# Substitutions in a nanobody against a putative quinol monooxygenase from Ensifer

The nanobody covers a mostly helical surface, edged by strand, on a putative quinol monooxygenase from Ensifer. The patch mixes hydrophobic, polar and charged side chains. Every structure and binding outcome here comes from computation rather than experiment.

Target sequence: MSKTFYQVIAYYHSKPGCGDAVEARLHELAMASRAESGNIAYAFYRSPENTDHFAILEEYVDEAAFGAHRCSAHFQTIALEKIVPMLETRNVKGFVCSR

Starting nanobody: QVQLVESGGGLVQAGGSLRLSCAASGITISDYFMAWYRQDPGKQRALVARIAFGPSTIYDDSVKGRFTISRDNAKNTVHLQMNSLKPEDTAVYYCNALNDINLRNYWGQGTQVTVSS

Here is the predicted structure of the unmutated complex.
Amino acid sequence: MSKTFYQVIAYYHSKPGCGDAVEARLHELAMASRAESGNIAYAFYRSPENTDHFAILEEYVDEAAFGAHRCSAHFQTIALEKIVPMLETRNVKGFVCSR
Amino acid sequence: QVQLVESGGGLVQAGGSLRLSCAASGITISDYFMAWYRQDPGKQRALVARIAFGPSTIYDDSVKGRFTISRDNAKNTVHLQMNSLKPEDTAVYYCNALNDINLRNYWGQGTQVTVSS
């Protein structure tokens, strides 16, 4: 059987003028997320075409590990309390991938 | 229609206890972060406690050790046990339900908690 992992791709569109604040919080969230035992990778990218737009590419050992990420203290305190209020839209897609 | 209905507020002496309850209808809370917020006049709502759809909880520092949030998915309810109440705990308390994936976000109408010295 091929090895699998759980890929997550999130798109954040910040409120106008909030891009710098969102970026700062994403640095914090990425650092904490990479320390999770089930996280394989966590990287975010800010669009040069619209500096209020971000893509976040995350990899987890499985979907349950993504669930643990969502329940973590750092997700709640950084993502839910600080980032989400600065967003106009958030889209999250997750799917199983093979290597 | 989604409704969150708070109950259990009221007047209590300092040092006393209250148990707030939030009954949800129109959603199944098992997929939601459930929280209690407080609002003082002229201020934005502030997080008091949140419980994830798993067992993870967070608390404002001012209430740690005194308040306990809990959920009962079978009854579709969330509770806030408020012990060792202080006059500064006086506020309107709101139940909140948030789905972090689709950002659906629901609020109750609030329940007044008044702690007399």
């Amino acid at each position: 059987m091929s090895k699998t992992f759980y890929q997550v791709i999130a798109y954040y569109h910040s409120k106008p003028g909030c891009g710098d604040a969102v970026e700062a919080r994403l640095h914090e969230l990425a650092m904490a997320s990479r320390a999770e035992s089930g996280n394989i990778a966590y990287a975010f990218y800010r669009s040069p075409e619209n500096t209020d737009h971000f893509a976040i590419l995350e990899e987890y050992v499985d979907e349950a590990a993504f669930g643990a990420h969502r329940c973590s203290a750092h997700f709640q305190t950084i993502a839910l309390e600080k980032i989400v209020p600065m967003l106009e839209t958030r889209n999250v897609k997750g799917f199983v991938c093979s290597r | 229609q989604v409704q969150l209905v708070e109950s259990g507020g009221g007047l209590v002496q300092a040092g006393g206890s209250l148990r707030l309850s939030c009954a949800a209808s129109g959603i199944t809370i098992s997929d939601y972060f459930m929280a209690w917020y407080r609002q003082d006049p002229g201020k934005q709502r502030a997080l008091v406690a949140r419980i994830a759809f798993g067992p993870s909880t967070i608390y404002d520092d001012s209430v740690k050790g005194r308040f306990t949030i809990s959920r009962d998915n079978a009854k579709n309810t969330v509770h806030l046990q408020m012990n060792s109440l202080k006059p500064e705990d006086t506020a309107v308390y709101y139940c909140n339900a948030l789905n972090d994936i689709n950002l659906r976000n629901y609020w109750g109408q609030g329940t007044q908690v008044t702690v007399s010295s």

Numbering is sequential along each chain, with no antibody scheme. Each variant is built on and compared with the template, the best design so far. All substitutions are in the binder.

## Ser56Phe + Asp100Met

Is Ser56Phe + Asp100Met neutral for predicted binding? No, it is strongly detrimental, and no reliable pose emerges. In the template, CDR2's Ser56 hydrogen-bonds to target Gln76 and the Cys71 backbone, while CDR3's Asp100 forms a salt bridge with target Arg70. Neither replacement side chain can reproduce those bonds, though their separate effects are unknown.

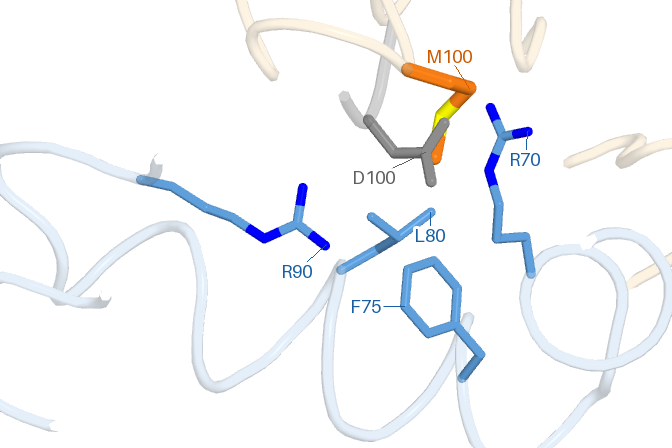
Asp100Met overlaid on the template pose near target Arg70, Phe75, Leu80 and Arg90, with the old side chain gray, the new one orange and target residues blue. Only one of the repeated predictions is pictured each time, with dashes for its possible hydrogen bonds; the description keeps to bonds found in a majority of the models.

## Ser56Asp + Leu98Gly

Is Ser56Asp + Leu98Gly expected to increase affinity? No, a large decrease is expected, with no dependable placement of the binder. Aspartate brings charge to a site beside uncharged target Cys71 and Gln76, and glycine removes the CDR3 side chain resting on target Leu80. Either could be costly.

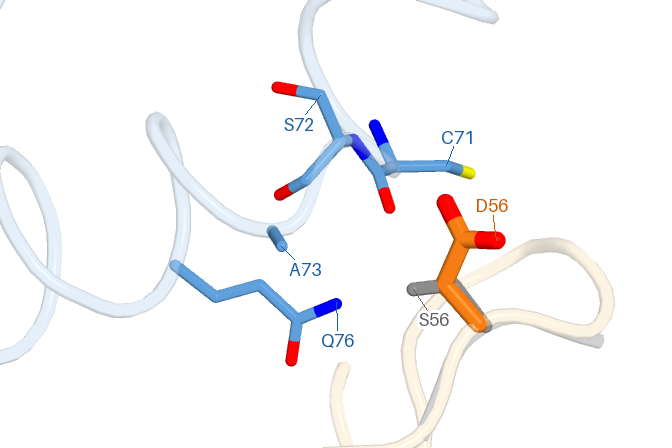
Ser56Asp overlaid on the template pose beside target Cys71, Ser72, Ala73 and Gln76.

## Ala52Asn

Is Ala52Asn expected to enhance or reduce affinity? It is expected to reduce it sharply. Like alanine, the new CDR2 asparagine lies against target Cys71, and it adds a hydrogen bond to that residue's backbone. However, binder Ser56 loses both its bond and its packing there, suggesting that the larger side chain displaces its neighbor.

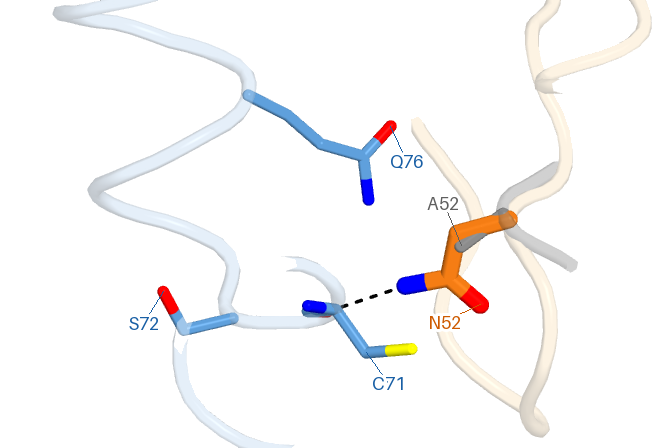
Ala52Asn with target Cys71, Ser72 and Gln76.

## Phe53Val + Gly54Ala

After Phe53Val + Gly54Ala, is the binder predicted to bind more or less avidly? Much less avidly, it seems, and its position becomes uncertain. In CDR2, Phe53 covers target Arg70 and Cys71, while Gly54 only grazes Cys71. Valine may be too short, or alanine may restrict a loop that needs glycine's flexibility.

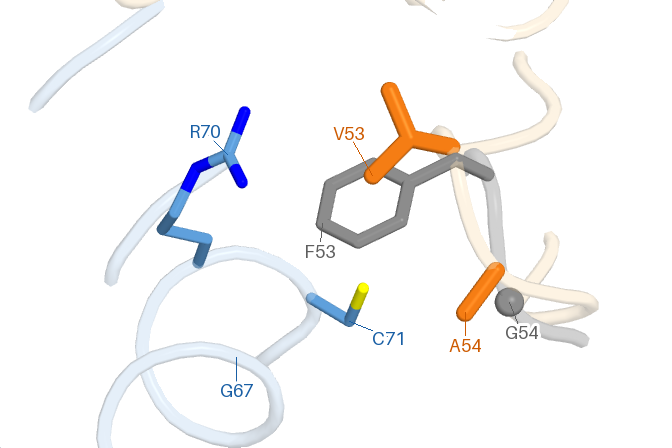
Phe53Val + Gly54Ala with target Gly67, Arg70 and Cys71.

## Arg50Gly + Ile58Ala

How does Arg50Gly + Ile58Ala compare with the template in predicted affinity? It falls far short, without a credible pose. These CDR2 truncations remove the arginine that pairs with target Glu81 and most of the isoleucine that leans on target Gln76. Both losses plausibly matter.

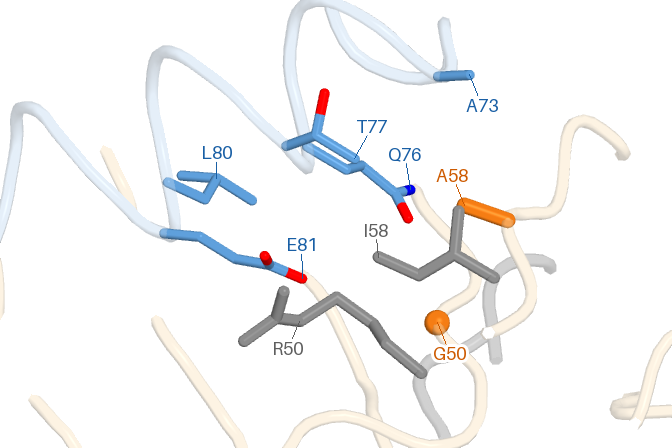
Arg50Gly + Ile58Ala with target Ala73, Gln76, Thr77, Leu80 and Glu81.

## Asp100Tyr

Is Asp100Tyr a neutral change for modelled binding? No, it is very harmful, leaving no trustworthy pose. Besides pairing with target Arg70, Asp100 sits against target Phe75 and hydrogen-bonds through its backbone to target Arg90. A bulky, uncharged ring probably suits this spot between arginines poorly.

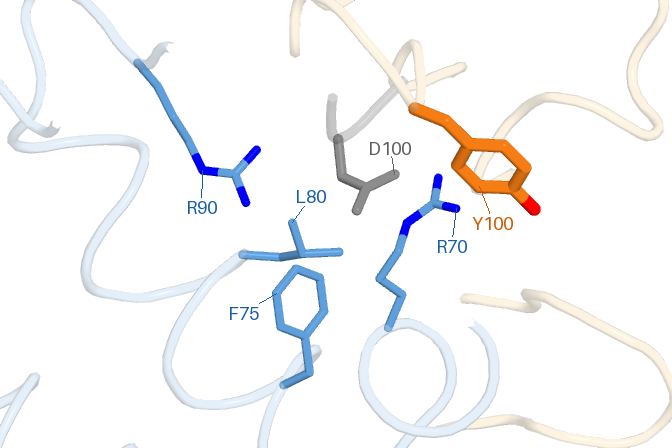
Asp100Tyr overlaid on the template pose near target Arg70, Phe75, Leu80 and Arg90.

## Arg50Tyr

Should Arg50Tyr raise the computed affinity? No, a steep drop is expected, and the binder finds no convincing position. Tyrosine is large and can hydrogen-bond, but it cannot form a salt bridge with target Glu81. Arginine's charge and reach therefore seem to matter more than bulk.

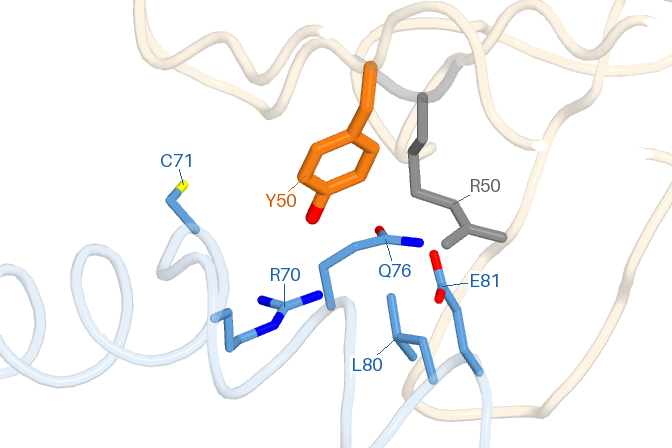
Arg50Tyr with target Arg70, Cys71, Gln76, Leu80 and Glu81.

## Leu98Trp + Leu103Trp

Is Leu98Trp + Leu103Trp predicted to strengthen or weaken binding? It is predicted to weaken it greatly, with the pose unresolved. In CDR3, Leu98 touches target Leu80, and Leu103 touches target Val84 and Arg90. Tryptophan offers more hydrophobic surface, but one or both rings may be too large.

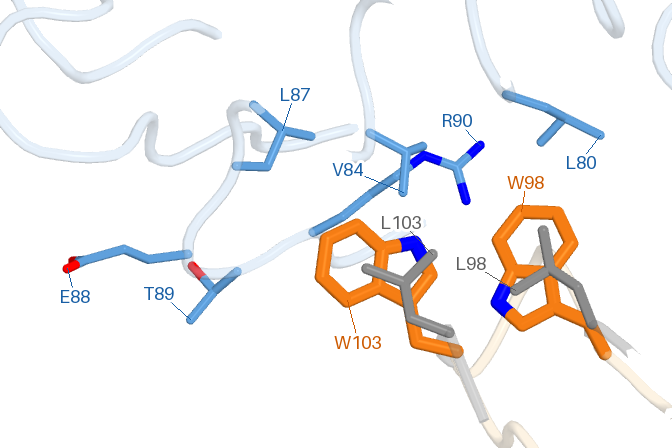
Leu98Trp + Leu103Trp with target Leu80, Val84, Leu87, Glu88, Thr89 and Arg90.

## Asp100Ser

With Asp100Ser, does the modelled binder hold on more or less tightly? Far less tightly, it appears, and no reliable pose remains. Serine is small and polar, so crowding is an unlikely explanation. As with methionine and tyrosine, the negative charge facing target Arg70 is gone, which points to the salt bridge as important.

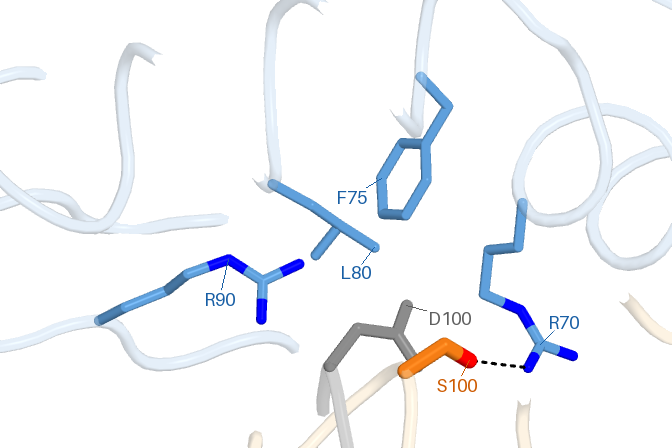
Asp100Ser with target Arg70, Phe75, Leu80 and Arg90.

## Ala52Gln + Phe53Arg

Where does Ala52Gln + Phe53Arg stand against the template in predicted affinity? It stands far below, with no dependable pose. Glutamine may crowd the space by target Cys71, as asparagine seems to do. Arginine replaces the ring lying on target Arg70 with a like charge that could repel it.

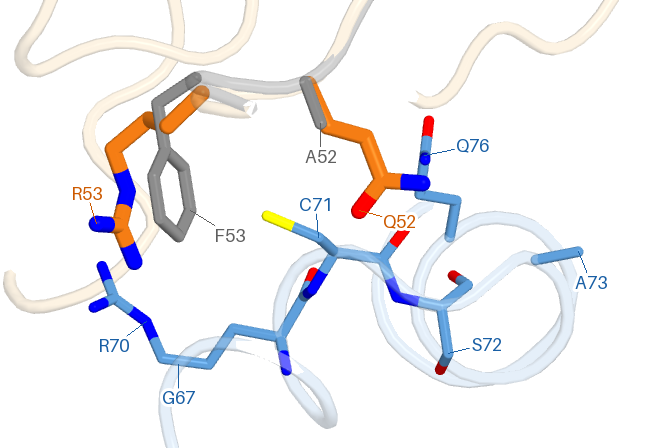
Ala52Gln + Phe53Arg overlaid on the template pose near target Gly67, Arg70, Cys71, Ser72, Ala73 and Gln76.

## Phe33His + Leu103Asp

Is Phe33His + Leu103Asp neutral for predicted binding? No, it is beneficial, and this variant becomes the template. In CDR1, His33 keeps phenylalanine's contact with target Leu80 but gives up target Phe75 and Gln76. Asp103 trades packing on target Val84 and Arg90 for a salt bridge with Arg90.

Elsewhere in the binder, framework Tyr37 gains a hydrogen bond to target Glu81, and Arg50 settles against target Leu80. Better charge matching may contribute, but neither substitution is tested alone.

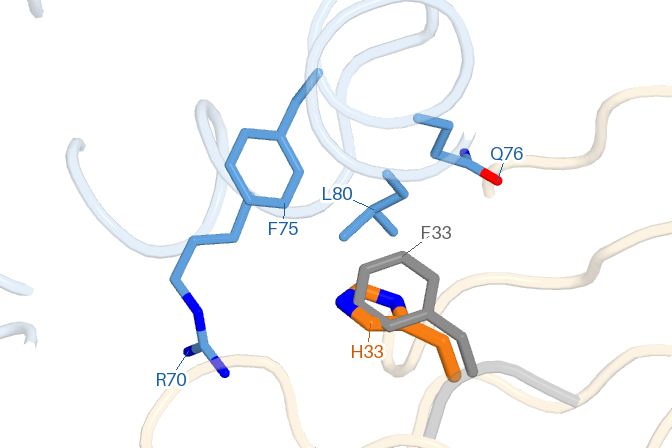
Phe33His with target Arg70, Phe75, Gln76 and Leu80.

## Phe53Pro + Asp100Glu

Is Phe53Pro + Asp100Glu expected to improve affinity? No, a large decline is expected. Pro53 retains target Cys71 but loses phenylalanine's contacts with target Gly67 and Arg70. Glu100 keeps the salt bridge to target Arg70 and adds packing on target Leu80 and Arg90, yet lacks the bridge to Arg90 that Asp100 makes in this template. The missing ring, the longer acid or both could be responsible.

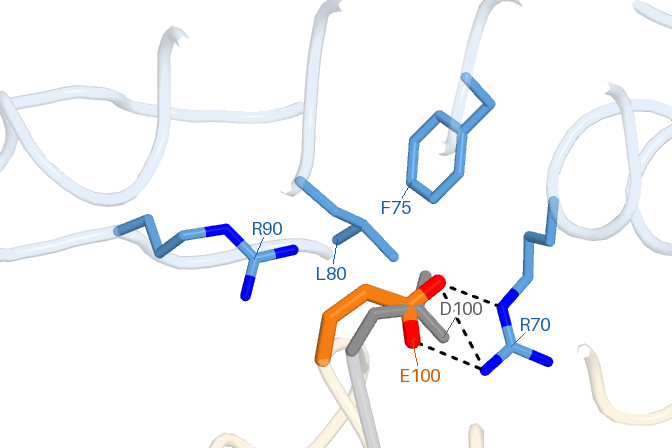
Asp100Glu with target Arg70, Phe75, Leu80 and Arg90.

## Ser56Ile + Ile101Leu

Is Ser56Ile + Ile101Leu expected to be affinity-enhancing or affinity-reducing? It is expected to be enhancing, and both substitutions are carried forward. Ile56 gives up serine's hydrogen bond to the target Cys71 backbone, but packs against target Cys71 and Ser72 and bonds to target Gln76 through its own backbone. The serine hydroxyl thus appears dispensable.

In CDR3, Leu101 meets the same target residues as isoleucine: Phe66, Arg70 and Val92. A closer fit at either position could explain the gain.

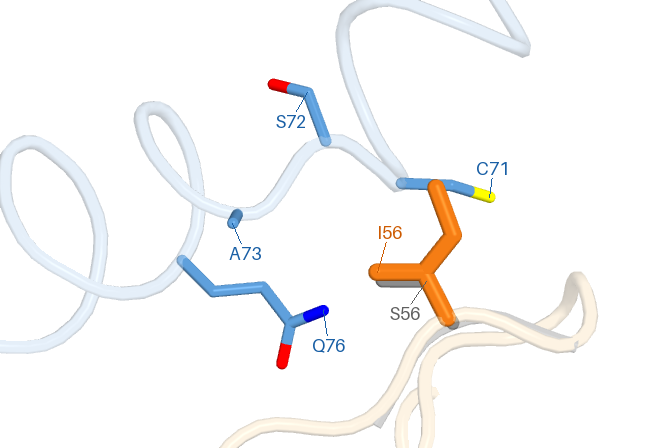
Ser56Ile with target Cys71, Ser72, Ala73 and Gln76.

## Arg50Tyr + Leu101Phe

After Arg50Tyr + Leu101Phe, is predicted binding more or less avid? Much less avid, it seems, with no credible pose. Arg50 now rests on target Gln76 and Leu80 as well as pairing with Glu81, and tyrosine again removes its charge. Since Arg50Tyr is damaging alone in the starting design, little can be inferred about phenylalanine beside target Phe66.

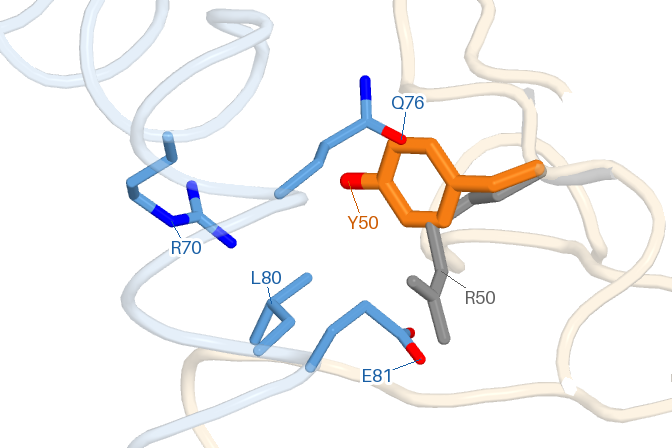
Arg50Tyr overlaid on the template pose near target Arg70, Gln76, Leu80 and Glu81.

## Thr57Ser + Asp100Tyr

How does the computed affinity of Thr57Ser + Asp100Tyr compare with the template's? It is far lower, and the binder's placement is unreliable. CDR2's Thr57 only brushes target Gln76. Losing the salt bridge to target Arg70 is the likelier cause, given the earlier result for Asp100Tyr alone.

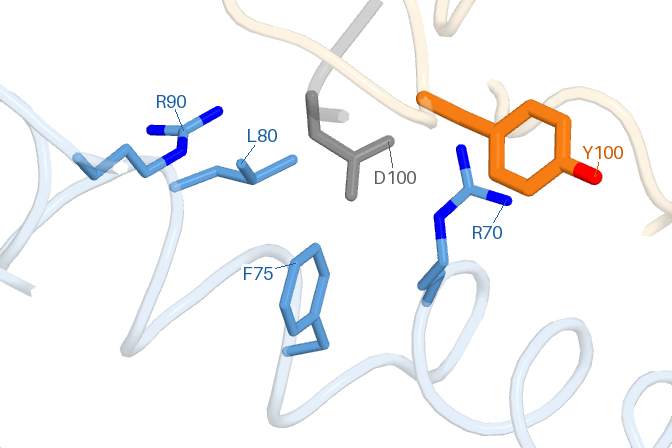
Asp100Tyr overlaid on the template pose beside target Arg70, Phe75, Leu80 and Arg90.

## Pro55Gly

Is Pro55Gly neutral as far as predicted binding goes? No, it is beneficial, and it is kept. Neither residue at this CDR2 position touches the target consistently, so contacts do not explain the gain. Glycine might let the loop settle more comfortably.

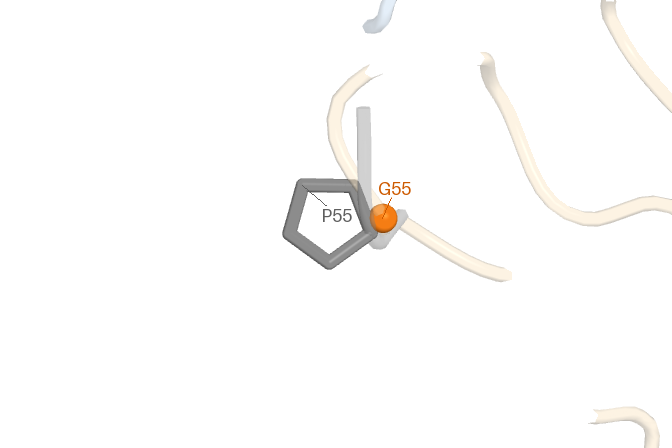
Pro55Gly, with no target residue close enough to be drawn.

## What the target wants from a binder

The best design combines Phe33His + Pro55Gly + Ser56Ile + Ile101Leu + Leu103Asp. Its predicted binding is far better than the starting nanobody's, and its interface is modelled with confidence.

Final nanobody: QVQLVESGGGLVQAGGSLRLSCAASGITISDYHMAWYRQDPGKQRALVARIAFGGITIYDDSVKGRFTISRDNAKNTVHLQMNSLKPEDTAVYYCNALNDLNDRNYWGQGTQVTVSS

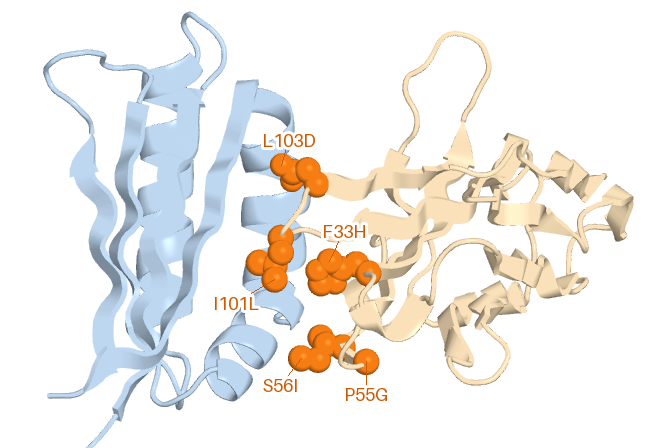
The final complex, with the target pale blue, the binder pale orange and side chains that differ from the start as orange spheres.

The predictions favor matched charges: binder Arg50 against target Glu81, and Asp100 against target Arg70. Both are supported by single substitutions. Binder Asp103 opposite target Arg90 extends the pattern, although its evidence comes from a pair.

Around these charges, the models favor a small residue at binder position 52 and an aromatic ring at 53 over target Cys71, with flexible glycine at 55. Aliphatic side chains appear to suit positions 56 and 58 by target Gln76, 98 on target Leu80, and 101 on target Phe66. Binder His33 also touches target Leu80, while framework Tyr37 and Leu47 meet target Glu81.

The predictions most clearly disfavor removing the charge at binder position 50 or 100, or enlarging Ala52 to asparagine. Paired substitutions also caution against replacing Phe53, or putting tryptophan at both 98 and 103.